# A helical minibinder on the strands of a head decoration protein

The surface we are looking at belongs to a head decoration protein from an Acidobacteriota bacterium. It is a patch of strands, largely nonpolar, with charged side chains around its edges, and a 63-residue minibinder covered it with its second and third helices.

The target sequence: MKLRAQREGLAIPATIVTANLPKDTLVSITADRTVDKAGVNAHAVGRVAVPSRTASGIGTIETRYKELVEIKGSGVLAAGAMVKLAAVDGTTGENVVVAWVSGTDGAERLYGVVWKGGASGATLEVLAF

The starting binder: MKITKKEIRERVIELNKELGYTVTDDDADYLADLIYDTAKKVGDLEIESYDDDIKYFVKMYNN

In silico complex, binder last:
Amino acid sequence: MKLRAQREGLAIPATIVTANLPKDTLVSITADRTVDKAGVNAHAVGRVAVPSRTASGIGTIETRYKELVEIKGSGVLAAGAMVKLAAVDGTTGENVVVAWVSGTDGAERLYGVVWKGGASGATLEVLAF
Amino acid sequence: MKITKKEIRERVIELNKELGYTVTDDDADYLADLIYDTAKKVGDLEIESYDDDIKYFVKMYNN
Repeated sequence: MKLRAQREGLAIPATIVTANLPKDTLVSITADRTVDKAGVNAHAVGRVAVPSRTASGIGTIETRYKELVEIKGSGVLAAGAMVKLAAVDGTTGENVVVAWVSGTDGAERLYGVVWKGGASGATLEVLAF
Repeated sequence: MKITKKEIRERVIELNKELGYTVTDDDADYLADLIYDTAKKVGDLEIESYDDDIKYFVKMYNN
């Protein structure tokens, strides 16, 4: 990939599985707060900004998303899962996310991708538009 | 005002203490370099506006 123009994106720390991935390598989520080089047909969430120096060490990625938020999930949601907004929590009024299912849910419903997953009812970390 | 590597290093040490982690001089130097290199991509930042991000780096490092 050759970058021709850039607007600054959200830069966040990440565990990067492959050491010394070149800057601007496209990456996809492989586990909680963890990325690696995006493979064939992978959902690329961003690119390497600062490489990790060791395998599964900490580096920095620049994401395609505008924000990283903490939000309640319903159902078990693993890192890399796509999510949509559900009905708000009837007791607290807080927003809740659930799985967004490719081929079933409309693209307009897509809110983001899970960065750190959790069990049903847990507070997740989500990369969102 | 621009954030400096020295400010980041001092904040890394403080945050490790606040969160109950120990940090070596080598780890503090490494984290400060990593965070500084990352912050340079954002431009002219003040330490206060980047504090939550620094804290997230510290948490990730000790995870």

Every structure was computed rather than measured, as was every verdict on whether binding grew, shrank or held steady. Each mutant was built on, and compared with, the best design up to that point, which I'll call the reference.

## Around target Pro13 and Thr60

We began with F57N, a poorer predicted binder than the starting design. Phe57, on binder helix 3, had rested against target Pro13, and with asparagine there the binder could not be placed reliably. Aromatic rings sit well on proline, so a small polar amide probably gave up useful packing.

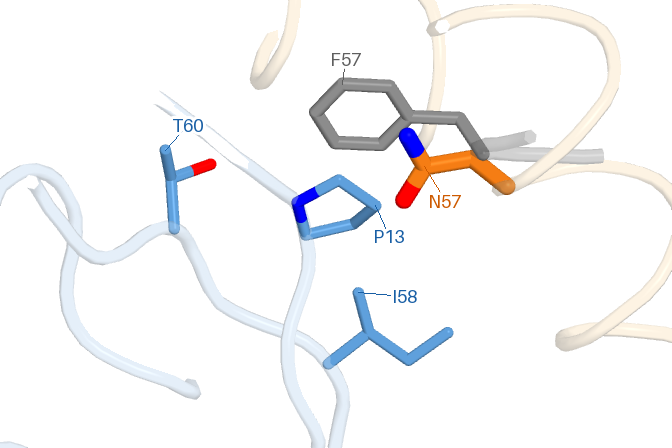
F57N laid onto the earlier pose near target Pro13, Ile58 and Thr60, with the old side chain gray, the new one orange and target residues blue. Dashes in these pictures mark polar contacts in a single prediction; the text goes by what most predictions agree on, which may be fewer bonds.

Next door, Y56F also weakened predicted binding. Binder Tyr56 had packed against target Pro13, Leu68 and Glu125 and hydrogen-bonded to Arg33, Trp115 and Glu125. The mutant's pose was uncertain, but since phenylalanine lacks only the hydroxyl, that group seems to have mattered in the starting design.

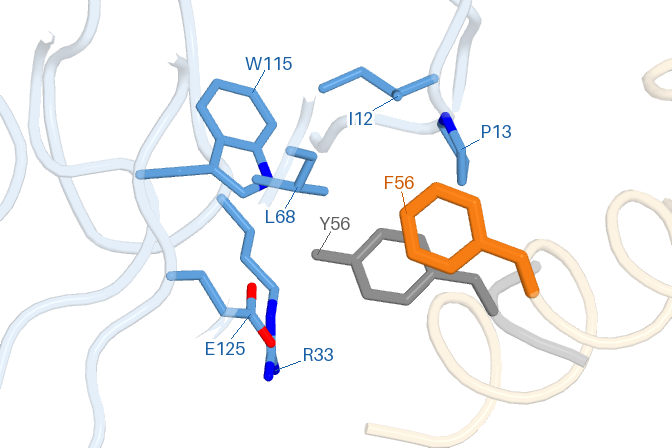
Y56F with target Ile12, Pro13, Arg33, Leu68, Trp115 and Glu125.

T38N, on helix 2, was likewise a poorer predicted binder. Binder Thr38 had both touched and hydrogen-bonded to target Thr60, and the mutant had no dependable pose. Asparagine can hydrogen-bond too, so threonine's compact, branched shape may have been part of the fit.

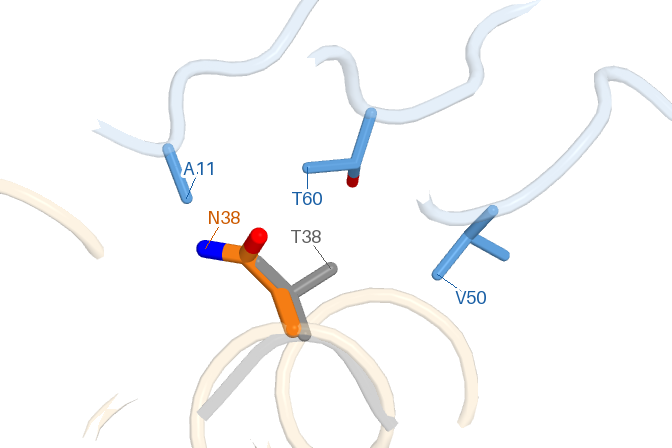
T38N laid onto the earlier pose, with target Ala11, Val50 and Thr60.

With V42M/F57Y/M60F, predicted binding was stronger, and this mutant became the reference. Binder Val42 had only grazed target Glu8, whereas the longer methionine reached Ala11 and Glu62. Tyr57 kept a ring on target Pro13 and added a hydrogen bond to Thr60. Binder Phe60 retained methionine's contacts with target Pro13, Ala14 and Arg33 and extended to Ile58.

Other contacts shifted too. Binder Tyr30 packed against target Ile58, Asp37 met target Val50, and Asp33 formed a salt bridge with target Arg53. Binder Tyr56 let go of target Glu125 and lost its hydrogen bond to Arg33, so those interactions were evidently dispensable here. Fuller packing plausibly helped, but we cannot credit any single replacement.

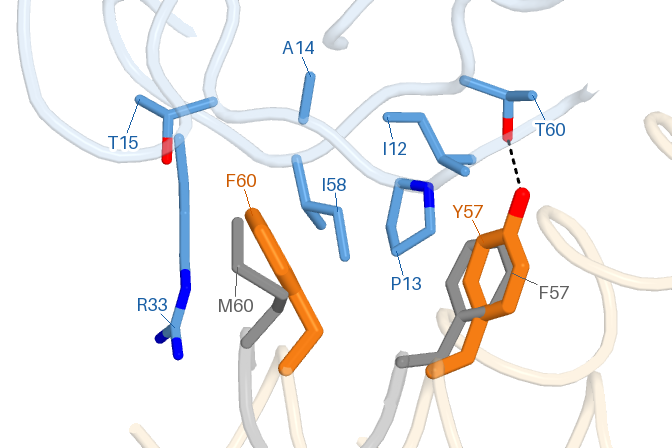
M60F and F57Y with target Ile12, Pro13, Ala14, Thr15, Arg33, Ile58 and Thr60.

E7Y left predicted binding about the same, and the reference stayed. This position lies on binder helix 1, where neither glutamate nor tyrosine made lasting contact with the target.

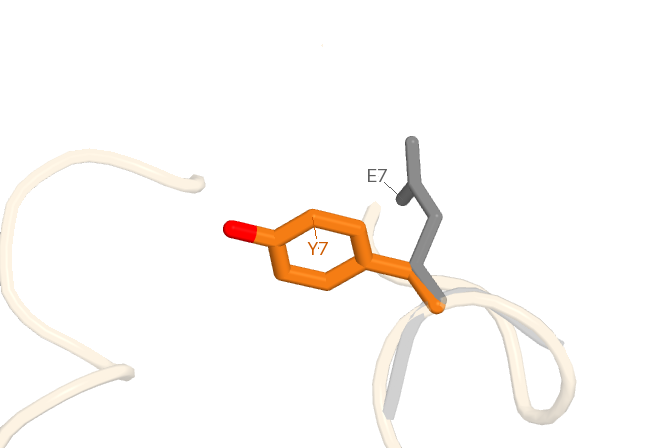
E7Y, with no target residue near enough to draw.

## The edge at target Lys23, and other sites

K41L/Y57V/Y61W was a far poorer predicted binder. In the reference, binder Lys41 on helix 2 had touched target Lys23 and hydrogen-bonded to the Ala49 backbone. Binder Tyr57 had engaged target Pro13 and Thr60, and Tyr61 on helix 3 had leaned on target Ile58. No trustworthy pose emerged. Losing the ring at 57 would fit what we saw with F57N, but any of the three replacements could have contributed.

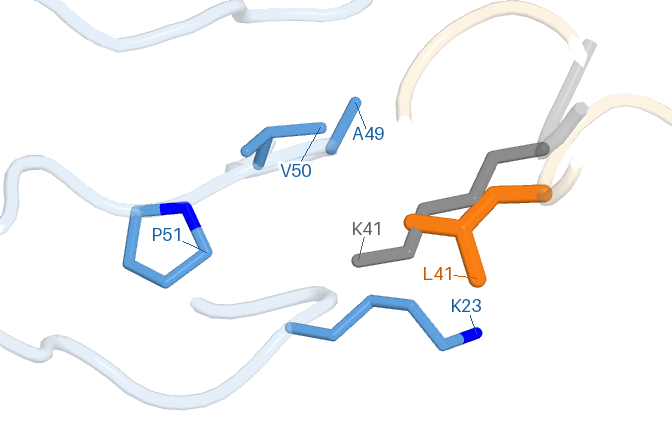
K41L laid onto the earlier pose, with target Lys23, Ala49, Val50 and Pro51.

K41E made predicted binding far stronger and gave us a new reference. Lysine had held a positive charge beside target Lys23. Glutamate packed against Lys23 and Ala49 and formed salt bridges with both Lys23 and Arg47. Turning repulsion into attraction probably outweighed the lost backbone hydrogen bond, along with the like charges now close together: binder Glu41 by target Asp24, and binder Asp44 by target Glu8.

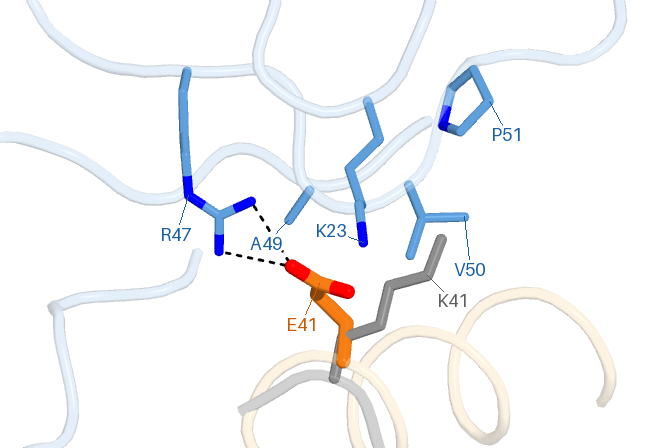
K41E with target Lys23, Arg47, Ala49, Val50 and Pro51.

For T38F/Y57F/F60L, predicted binding was far weaker. Binder Thr38 and Tyr57 had each hydrogen-bonded to target Thr60, which phenylalanine side chains cannot do. Leucine also replaced the ring that had spanned target Pro13, Ala14, Arg33 and Ile58. Crowding at binder position 38 is another possibility, but the pose was unresolved and the causes cannot be separated.

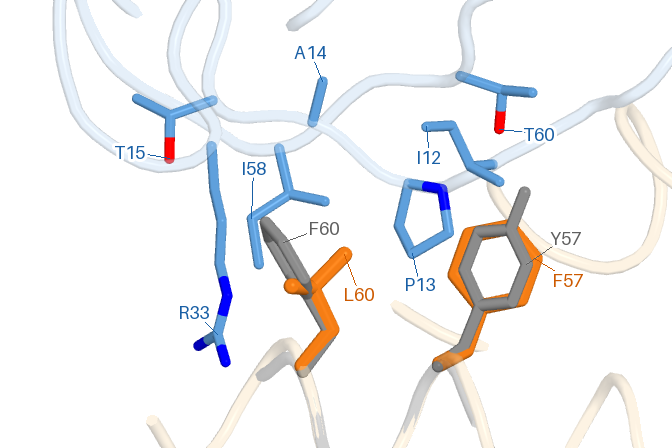
F60L and Y57F laid onto the earlier pose, with target Ile12, Pro13, Ala14, Thr15, Arg33, Ile58 and Thr60.

E10K, another charge reversal, made no real difference to predicted binding and was not kept. Neither side chain at this helix 1 position engaged the target consistently. Binder Asp44 no longer lay near target Glu8, with no evident benefit.

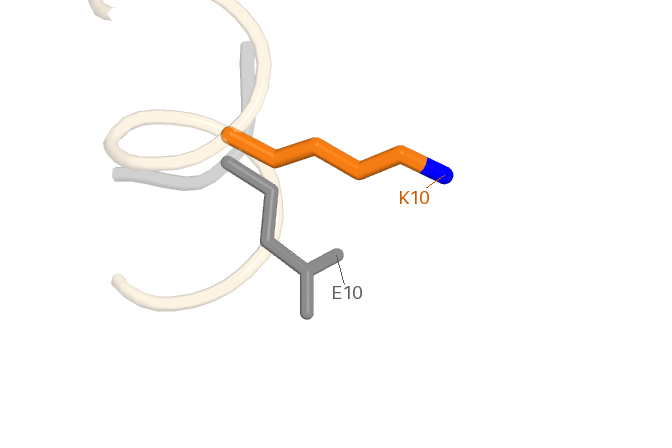
E10K, with no target residue within drawing range.

E41F produced a far poorer predicted binder. The ring still touched target Lys23 and Ala49, and even reached Glu62, but the salt bridges to Lys23 and Arg47 were gone. Binder Met42 lost its own contact with target Glu62, while binder Asp44 again parted from target Glu8. Taken with K41E, this suggests that the site rewarded negative charge, and that packing alone could not stand in for it.

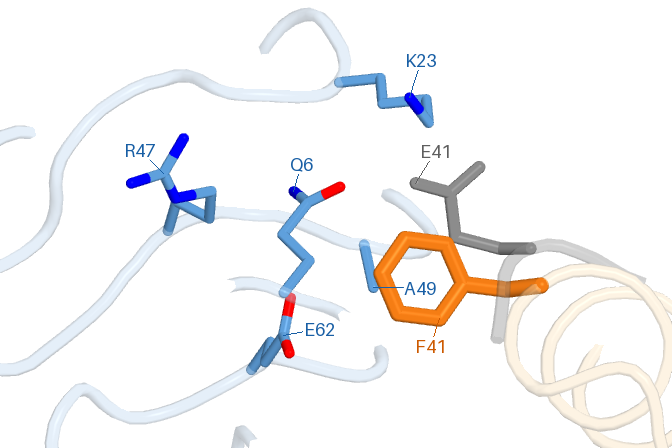
E41F with target Gln6, Lys23, Arg47, Ala49 and Glu62.

One residue along, M42F held predicted binding roughly level, so methionine stayed. Binder Met42 had lain against target Gly9, Ala11 and Glu62. Phenylalanine traded Gly9 for Ala49, which binder Glu41 stopped touching. Apparently either large nonpolar side chain could cover this spot.

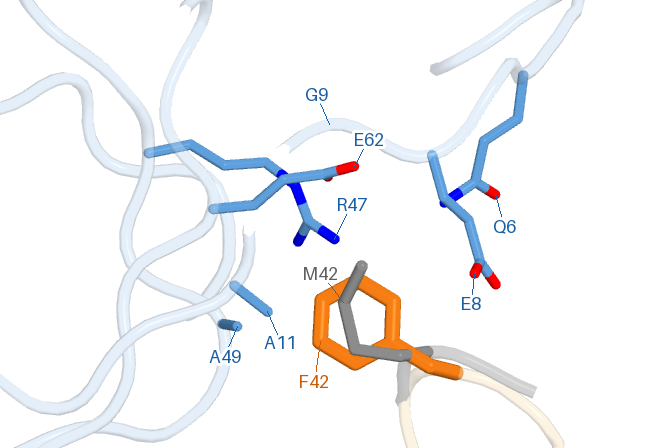
M42F with target Gln6, Glu8, Gly9, Ala11, Arg47, Ala49 and Glu62.

## Around target Ile58, and the binder's periphery

Y61A was a better predicted binder and became the reference. Binder Tyr61 had packed on target Ile58, which alanine only brushed, and binder Asp44 ceased to sit near target Glu8. The contacts don't explain the gain, since that like-charge pair had also vanished in E10K to no effect. Alanine's preference for helices may have helped.

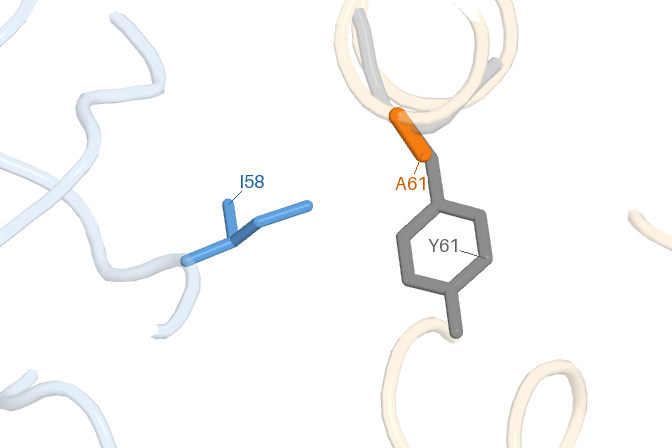
Y61A with target Ile58.

With K2L, predicted binding was essentially unchanged, and we kept the reference. At the binder's N-terminus, neither lysine nor leucine had a steady partner on the target.

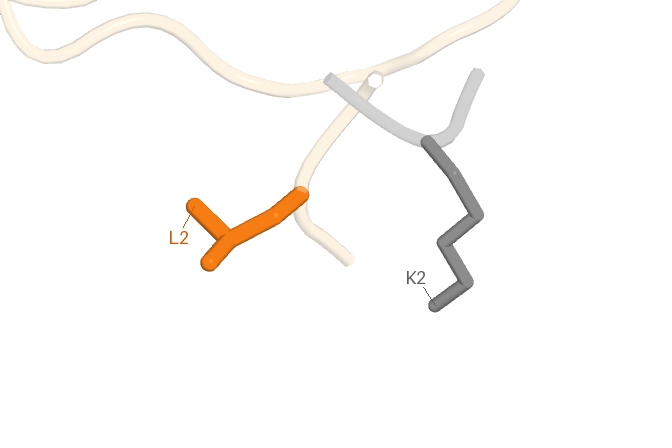
K2L, with the old binder laid onto the new pose and no target residue close enough to show.

T24S was an equivalent predicted binder and was also left behind. It removed a methyl group in the loop before binder helix 2, where neither residue held on to the target.

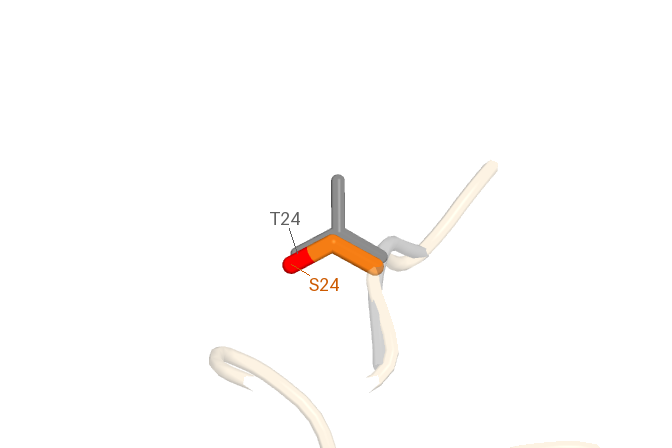
T24S, with no target residue nearby to draw.

E7Y, tried again on this newer reference, neither strengthened nor weakened predicted binding appreciably and was not retained. As before, both side chains lacked any stable contact with the target.

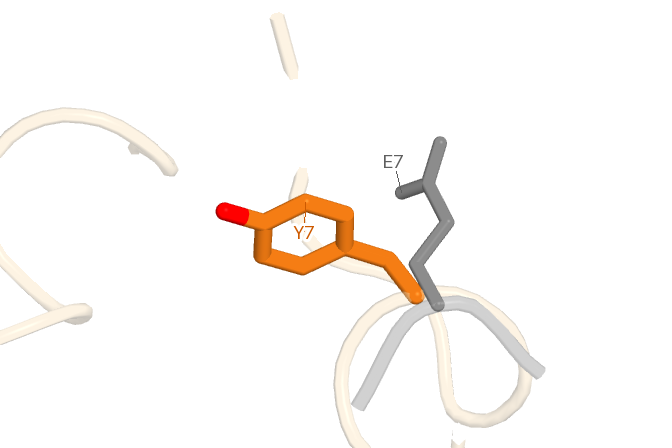
E7Y on the newer reference, with no target residue close enough to draw.

Y30A/L31G/E41I left predicted binding far weaker, and the complex could not be modelled with confidence. Binder Tyr30, on helix 2, had packed against target Arg53 and Ile58 and hydrogen-bonded to their backbones. Leu31 had scarcely reached target Ile58, but glycine tends to loosen a helix. Isoleucine could not replace binder Glu41's salt bridges to target Lys23 and Arg47. E41F suggests that this loss alone could be costly, so the shares of the other replacements remain unknown.

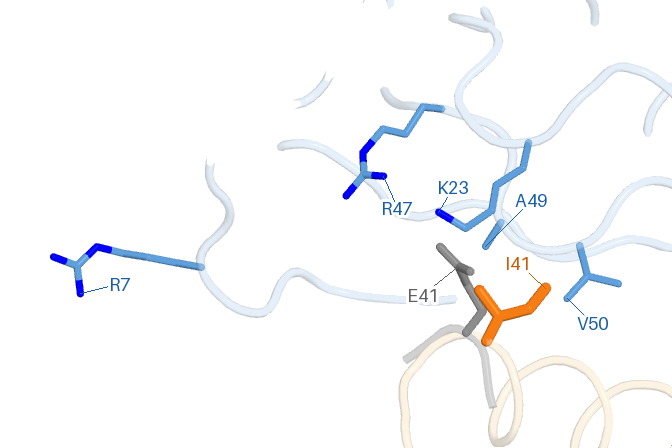
E41I with target Arg7, Lys23, Arg47, Ala49 and Val50.

## What this surface wants

The best design overall carried K41E/V42M/F57Y/M60F/Y61A. It was a far better predicted binder than the start, with a confidently modelled interface.

Its sequence: MKITKKEIRERVIELNKELGYTVTDDDADYLADLIYDTAKEMGDLEIESYDDDIKYYVKFANN

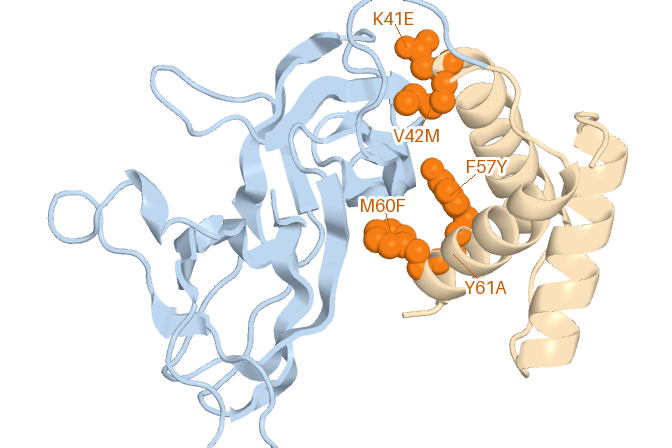
The final complex, with the target pale blue, the binder pale orange and side chains that differ from the start as orange spheres.

The predictions favored glutamate at binder position 41, facing target Lys23 and Arg47, and disfavored lysine or phenylalanine there. Around target Pro13 they favored aromatic rings: binder Tyr56, Tyr57 and Phe60, the last two supported as part of a combined change. Target Thr60 was best served by hydroxyl partners, binder Thr38 and Tyr57. Asparagine at binder position 38 or 57 is worth avoiding, as is phenylalanine at 56, though all three were tried only on the starting design.

Binder position 42 accepted methionine or phenylalanine, while 61 did better with alanine than tyrosine. Binder Tyr30, Asp33, Leu34 and Asp37 completed the modelled interface along target Val50, Arg53, Ile58 and Gly59, although none was tested alone. Replacements at binder positions 2, 7, 10 and 24, away from the interface, offered no predicted gain.